# A helical minibinder against a Xylariales luciferase domain-containing protein

The starting design is a 75-residue minibinder with three helices. The first and third lie against the target, a luciferase domain-containing protein from Xylariales.

Target sequence: MMNFSKITALTLDLFRQHRTIATTAVAILATGTSISLLSRIVSDYRAWYALGPNGLPLNIFGYLFQSAARTIARLDTREPAPYDQSQLLQSKRYGPLSLRSFLVAPLKLREGPRPEVPAFVGPHRQTSQKATSDTRAKQEEFLYALAAANPSVIQVKPSNLEGQLFQSVWLQDGVEVREEMRFSNGEFAHPHGEGSTHLILSLVDAAAAIESGWAERHRMSGVRNFMPWGFVMIYALRDEEEFRTWEEFMIASARYASGGETRIVIP

Starting binder: RRRRRSSRFSEAFQEFMRRLMSGGGGISPDEFMEMFEELMEAAEDSDDDDPFTPPEQVFFAGVALIYFLSALRRR

Backbone model:
């Protein structure tokens, strides 16, 4: 029979051995978890940086700003109407105009899957199905044509929302800027380098654009009265038929932004 | 009915976010601190007991820290 002192000693050694094994296992898991997390952060930063110049500083501080904004940004950017419409209409930002359609014809469904869009709060860009340089040139020509056809209502200026990087259409000086439009000081549409377009639509038209697969909201749309719920990104255009649909969105945006009663001449 | 302090906060928030997102190379640390202080004053003057939700508190704390670190680097 083993004496009581030896049993006690063996028992203590087993507890110490198991404690050491457990401590080592926890340290290994903690180290592995930390490396995995850092790798994901580095990968995320590189993906963000690869989107190129935008309104944020293209460095770690710009990345951290948009990362902090993720805490308040929305994830339901592809839901047509994730809000309580009656509640929105109680505010000064939205009214009967928000419930009108300014699209000329019913939207057809966009063919195929939506493009890939990283979940960054800024910049908001697609990474697949990008427009050609020809399409981009036509988009820019359309901005100037729209302004030339409507010189008392529309002007072209660099986008303030995109840090002066892209030409944009704005309400002309002296045209009333409604409460909904104050976040952009009258800027209502700008296309991006990859061919997507941010623009403001009525609530009805924004919901229709999302439901039919043409758009998604900016992640800040509907957050605190900053970007309105009608602030959406129209996906880049893949052919001439889609370009004509984009022109319809641009005209609808111009009609909505200018107050619905202004006759917008189609260029 | 009457213009409320929450309306003043909404306007300050819009300006803060617009300047932050549209800065074409960034806002100076001094400009940021002025805008941030104005935003915090508008939030404190709000009629609500707690004008910020927990996610918003995290956002503003994070942004203030980022600018604080940026200001320290300039020293």

Helix 1 runs along the target's Arg224–Phe226 loop, presenting Phe9, Ser10, Phe13, Gln14 and Met17. Helix 3 lays Phe59, Val63 and Ile66 on a largely hydrophobic target helix running from Phe61 to Ile72, and both binder helices reach the target's Phe65. All structures and outcomes here come from comparing predicted interfaces, not from measurement.

## The rims of the interface

Step 1 pairs Arg1→Met with Pro55→Asn. The binder's Arg1 has no lasting contact, while its Pro55, in helix 3, hydrogen-bonds through the backbone to the target's Thr71. The pair is computed to be neutral, so the starting design remains the running best. Asn55 adds packing and a hydrogen bond to that threonine's backbone, but the binder's Glu56 stops packing against the target's Arg224, which may offset the gain.

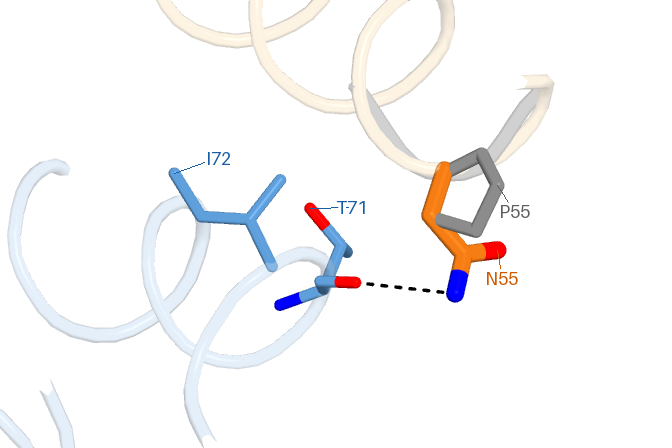
Pro55→Asn, with the old side chain in gray, the new one in orange and the target's Thr71 and Ile72 in blue. Only one of the repeated predictions is pictured each time, with dashes for its possible hydrogen bonds; the text follows the consensus of the predictions, so the two can differ.

Step 2 makes Ser10→Glu and Ser22→Gly. Ser10 hydrogen-bonds to the target's Asn225, and Ser22, in the loop after helix 1, brushes the target's Gly55, Asn160, Leu161 and Gly163. The computed effect is neutral, and neither mutation is kept. Glu10 gives up the hydrogen bond and only grazes the target's Arg224, while Gly22 stays loosely engaged.

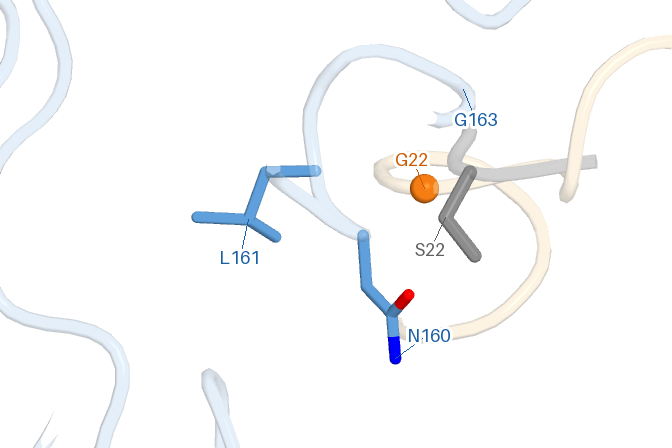
Ser22→Gly beside the target's Asn160, Leu161 and Gly163.

## Helix 3 and the binder's periphery

Step 3 tries Phe59→Tyr, on a ring that rests against the target's Ala68, Ala69 and Ile72. This is computed to be unfavorable and is dropped. The variant cannot be placed reliably on the target; my inference is that this nonpolar patch offers the added hydroxyl neither room nor a partner.

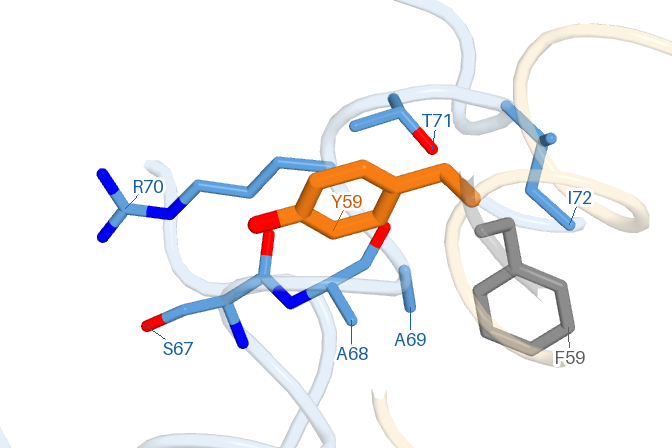
An overlay of Phe59→Tyr against target residues Ser67 through Ile72.

Step 4 combines Ser22→Leu, at the light loop contact, with Phe59→Ile, on the same nonpolar patch. The combination is computed to be unfavorable and is discarded. No dependable binding mode emerges. A short, branched isoleucine may cover the patch poorly, though the leucine could also crowd the loop.

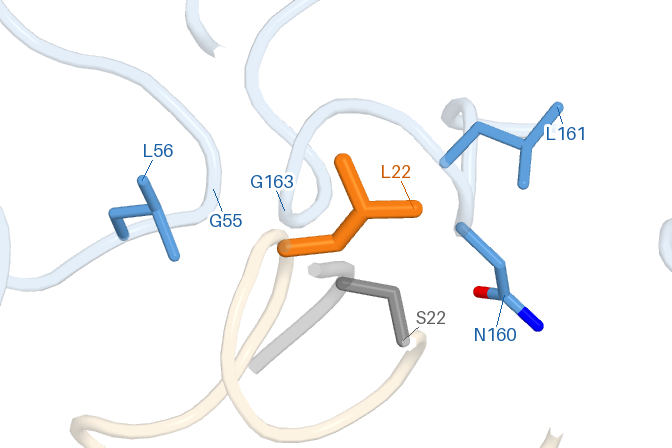
An overlay of Ser22→Leu near the target's Gly55, Leu56, Asn160, Leu161 and Gly163.

In step 5 the mutations are Pro51→Tyr and Val58→His. The backbone of Pro51 hydrogen-bonds to the target's Arg224, and Val58 just reaches the target's Thr71. Together they are computed to be unfavorable and are left behind. The binder's placement becomes uncertain, perhaps because the loop needs proline's stiffness or because histidine fits badly.

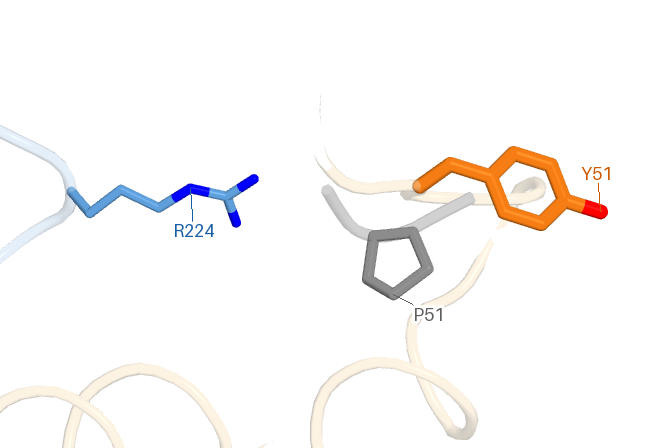
Pro51→Tyr next to the target's Arg224.

Step 6 makes Pro29→Asn in helix 2, where the proline has no persistent target contact. It is computed to be neutral and is not adopted. Asparagine makes no steady contact either, which is probably why little changes.

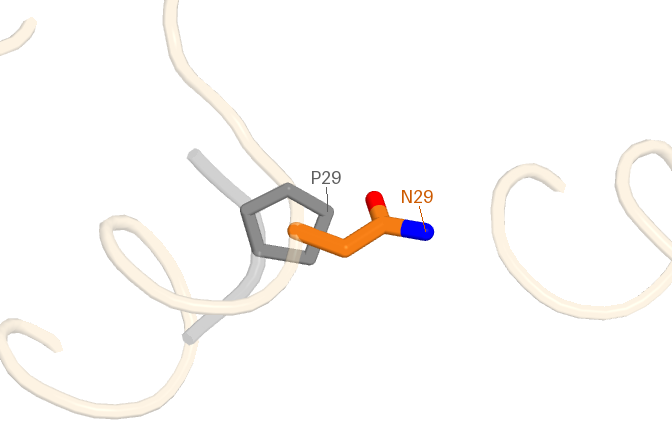
Pro29→Asn, with no target residue near enough to draw.

## The two helices around the target's Phe65

Step 7 brings Ser10→Lys and Met21→Gln to helix 1. Ser10 holds its hydrogen bond to the target's Asn225, while Met21 skims the target's Gly55 and Leu161. The result is computed to be unfavorable, and the running best stands. Without a trustworthy pose, I can only suggest that lysine is repelled by the target's Arg224, or that glutamine is too polar for its surroundings.

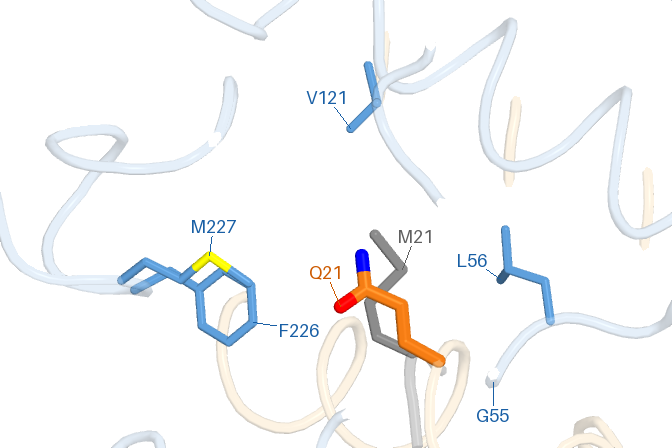
An overlay of Met21→Gln among the target's Gly55, Leu56, Val121, Phe226 and Met227.

Step 8 joins Phe59→Met, opposite the target's Ala68, Ala69 and Ile72, with Tyr67→His, at a position lacking stable contacts. This is computed to be unfavorable and is dropped. The complex is poorly defined. Flexible methionine may be a weak substitute for a flat ring, but its effect cannot be separated from the histidine's.

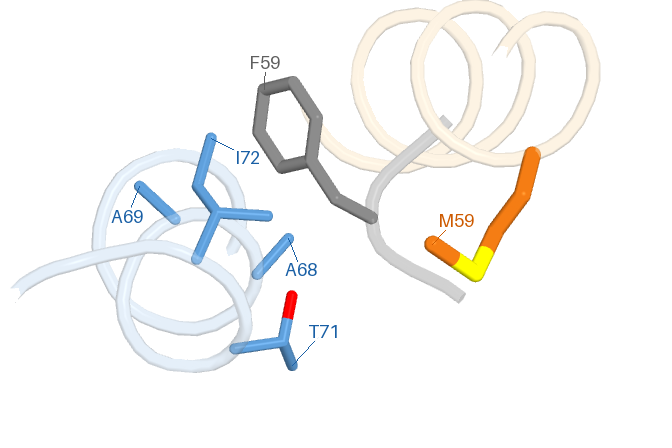
An overlay of Phe59→Met against the target's Ala68, Ala69, Thr71 and Ile72.

Step 9 makes Ser10→Glu and Met21→Phe, replacing the serine bonded to the target's Asn225 and the methionine that skims its Gly55 and Leu161. The pair is computed to be favorable and becomes the running best. Glu10 forms a salt bridge with the target's Arg224, although the binder's Glu56 no longer packs on that arginine. Phe21 settles among the target's Phe65, Ala69, Met220 and Phe226, apparently filling a hydrophobic pocket between helix and loop. Since Glu10 was part of a neutral pair in step 2, I suspect the ring matters, but no variant tests it alone.

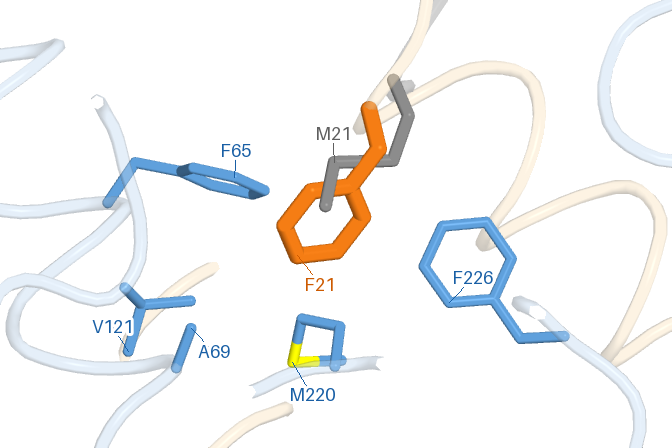
An overlay of Met21→Phe among the target's Phe65, Ala69, Val121, Met220 and Phe226.

Step 10 adds Glu37→Trp and Phe59→Trp. Glu37, in helix 2, has no regular partner on the target, whereas Phe59 now covers the target's Phe65 as well as Ala68, Ala69 and Ile72. The mutations are computed to be strongly unfavorable and are rejected. No reliable pose is found. The larger ring may overfill the site at position 59, and an exposed Trp37 could contribute too.

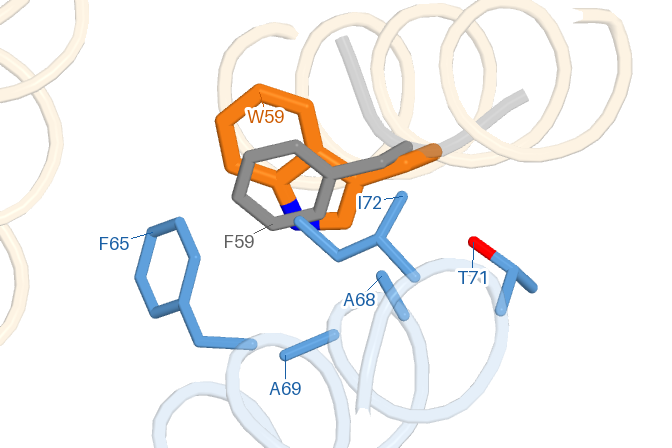
Phe59→Trp facing the target's Phe65, Ala68, Ala69, Thr71 and Ile72.

## Helix 1 and the following loop

Step 11 tries Leu20→Met with Ser22→Gly. Leu20 leans on the target's Phe65, and Ser22 makes glancing contact with the target's Asn160 and Leu161. Computed to be favorable, both are carried forward. Met20 keeps the leucine's contact, while Gly22 makes a backbone-to-backbone hydrogen bond with the target's Gly163. Further along helix 1, Glu10 gains a backbone hydrogen bond to the target's Asn225, Gln14 packs against the target's Phe183, and Arg18 trades packing on that phenylalanine for a bond to its backbone. Glycine may let the loop approach more closely, though it formed no such bond in step 2, so Met20 or the step 9 mutations may be needed as well.

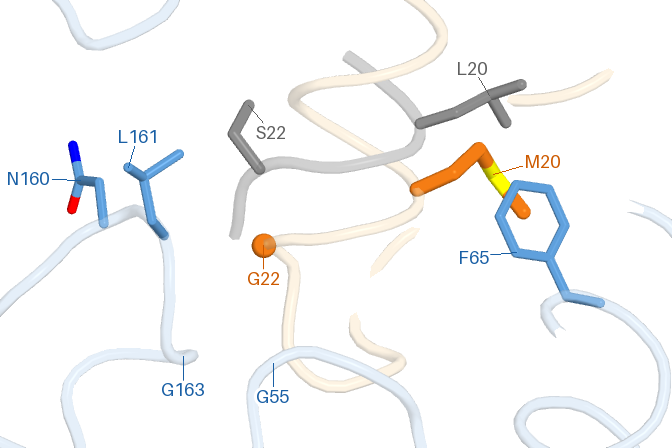
Ser22→Gly and Leu20→Met with the target's Gly55, Phe65, Asn160, Leu161 and Gly163.

Step 12 is Gln14→Glu alone. The glutamine lies against the target's Phe183 and hydrogen-bonds to the backbone of its Asn225. The mutation is computed to be unfavorable, so glutamine stays. Glu14 finds a salt bridge with the target's Arg182 and packs on its Asn225, but the glutamine's interactions disappear, as does the bond from the binder's Glu10 to that asparagine. An amide can donate a hydrogen bond where a carboxylate cannot, and the new charge pair seems not to compensate.

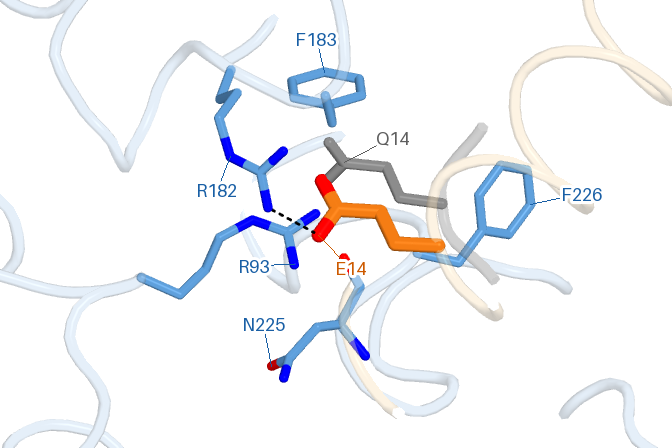
Gln14→Glu among the target's Arg93, Arg182, Phe183, Asn225 and Phe226.

## Along the target's Phe61–Ile72 helix

Step 13 returns to Pro55→Asn, now by itself, with the proline's backbone still bonded to the target's Thr71. It is computed to be strongly favorable and joins the running best. Asn55 retains that bond, packs against the threonine and adds a hydrogen bond to its backbone, while the binder's Pro51 loses its bond to the target's Arg224. The asparagine plausibly anchors this end of helix 3. It made the same contacts in step 1 without benefit, so they are not the whole explanation; the rest of the sequence seems to matter.

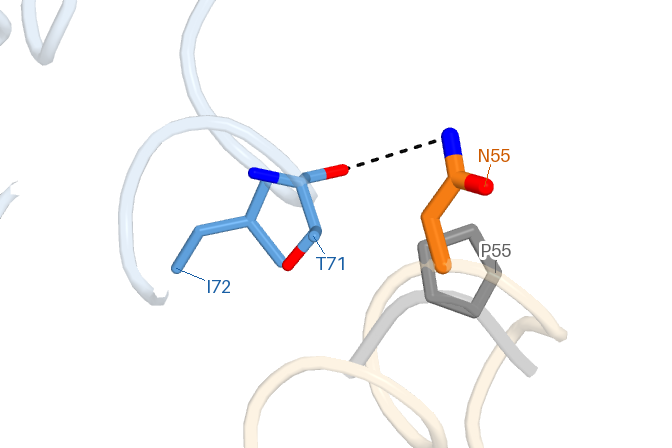
Pro55→Asn beside the target's Thr71 and Ile72.

Step 14 makes Gly62→Leu, where the glycine scarcely meets the target's Ala68. The effect is computed to be neutral, and glycine is retained. Leu62 packs on that alanine, and the binder's Phe21 exchanges the target's Met220 for Gly122. Meanwhile Asn55 loses its own backbone's bond to the target's Thr71, and Gln14 leaves the target's Phe183, so gains and losses may cancel.

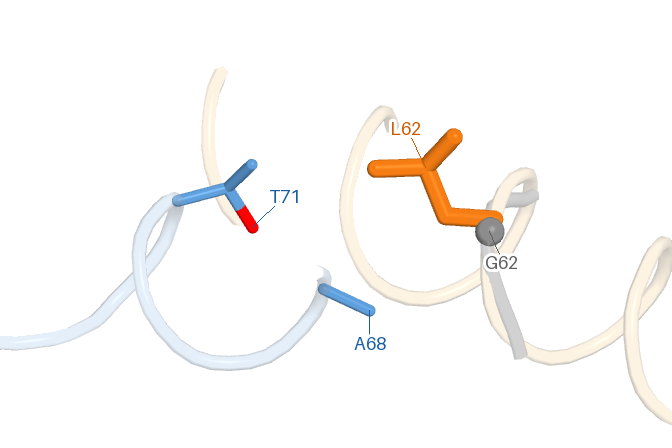
Gly62→Leu opposite the target's Ala68 and Thr71.

Step 15 couples Gly26→Pro with Ser70→Ala. Both old residues make only faint contact, Gly26 with the target's Gly55 and Pro57, and Ser70 with its Phe61. The pair is computed to be strongly unfavorable and is discarded. Ala70 packs on that phenylalanine and Pro51 regains its backbone bond, but Pro26 has no steady contact. The binder's Gln14, Phe16 and Phe21 lose their packing on the target's Phe183, Phe65 and Leu56, respectively. A stiffened loop may unseat helix 1, although the proline is not tested alone.

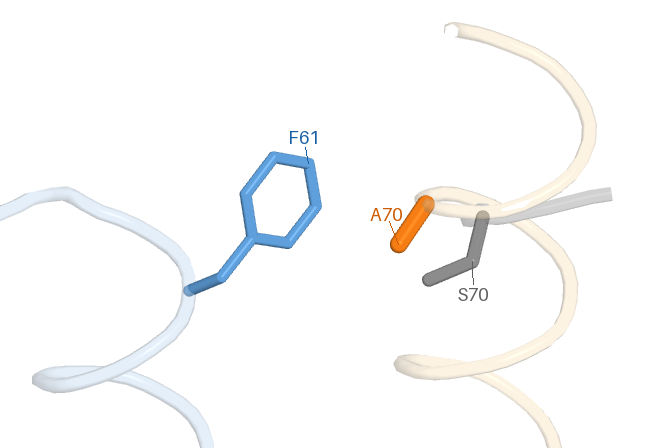
Ser70→Ala next to the target's Phe61.

## The edge by the target's Arg182 and Phe183

Step 16 makes Arg18→Leu, removing a side chain that hydrogen-bonds to the backbone of the target's Arg182 and Phe183. This is computed to be neutral, and arginine stays. Leu18 packs against the target's Phe226 instead, Met20 reaches the target's Leu56, and Phe21 swaps the target's Met220 for Gly122. Nonpolar contact appears to make up for the lost bonds.

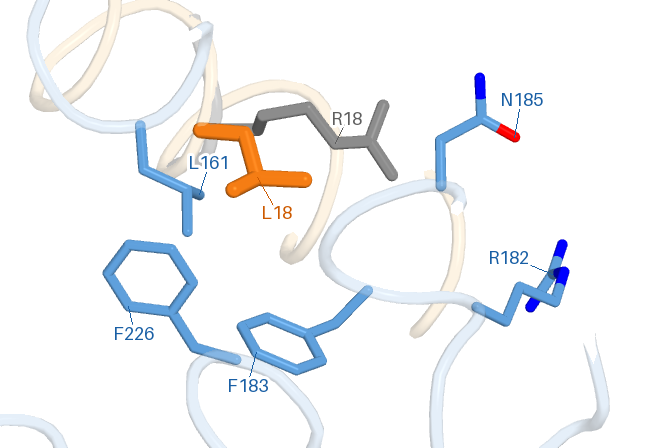
Arg18→Leu among the target's Leu161, Arg182, Phe183, Asn185 and Phe226.

Step 17 combines Gln14→Glu and Pro29→Asn. Gln14 still engages the target's Phe183 and Asn225 backbone, while Pro29 sits outside the interface. The combination is computed to be strongly unfavorable and is dropped. Asn29 finds no steady partner, and Glu14 exchanges the glutamine's contacts for salt bridges with the target's Arg93 and Arg182. The binder's Gly24, Gly25 and Pro51 gain backbone bonds, but Glu10 loses its salt bridge to the target's Arg224, and Phe16 and Val58 come off the target's Phe65 and Thr71. As in step 12, the glutamate may draw helix 1 toward different partners at the expense of its existing fit.

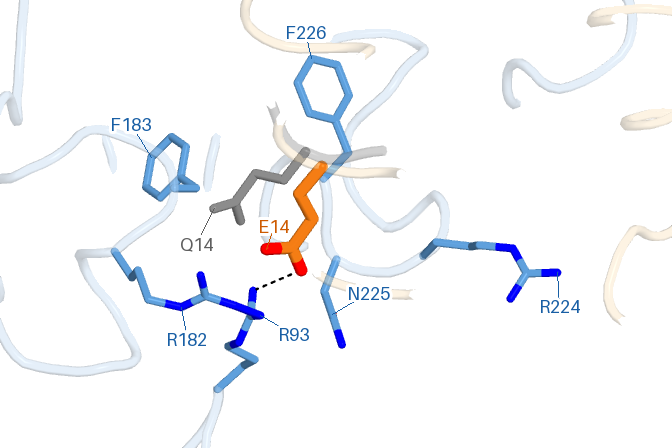
Gln14→Glu with the target's Arg93, Arg182, Phe183, Arg224, Asn225 and Phe226.

## The whole interface

The overall best is the design from step 13, carrying Ser10→Glu, Leu20→Met, Met21→Phe, Ser22→Gly and Pro55→Asn. Relative to the start, this set is computed to be strongly favorable, and its interface is predicted with confidence.

Final binder: RRRRRSSRFEEAFQEFMRRMFGGGGGISPDEFMEMFEELMEAAEDSDDDDPFTPNEQVFFAGVALIYFLSALRRR

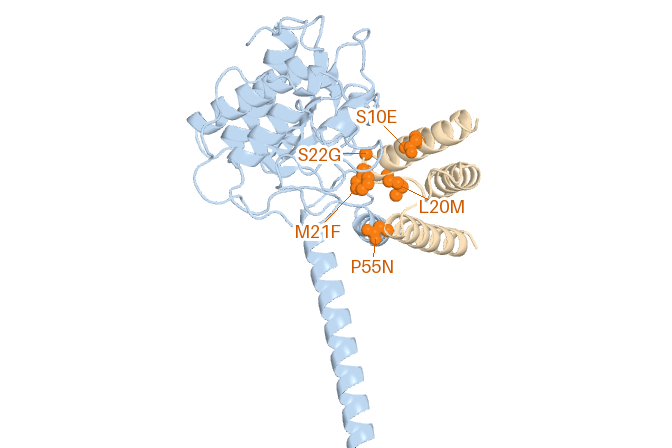
The final complex, with the target in pale blue, the binder in pale orange and side chains that differ from the start as orange spheres.

The predictions favor a binder that surrounds the target's Phe65 with hydrophobic side chains from both helices: Phe16, Met20, Phe21, Phe59, Val63 and Ile66. Phenylalanine at binder position 21 also reaches the target's Leu56, Val121, Met220 and Phe226. At position 59, every variant that replaces phenylalanine fares worse, although only tyrosine is tested alone.

Around that core, they favor precisely placed polar groups. The binder's Glu10, Asp50 and Glu56 pair with the target's Arg224, against which the binder's Phe9, Phe13 and Phe52 also pack. Neutral amides suit binder positions 14 and 55, where they bond to the backbone of the target's Asn225 and Thr71, and a glycine-rich loop after helix 1 allows close backbone contact. Positions 18 and 62 tolerate leucine without gain. The predictions argue against glutamate at position 14, despite its salt bridges, and, more tentatively because they come with other mutations, against lysine at 10, glutamine at 21 and proline at 26.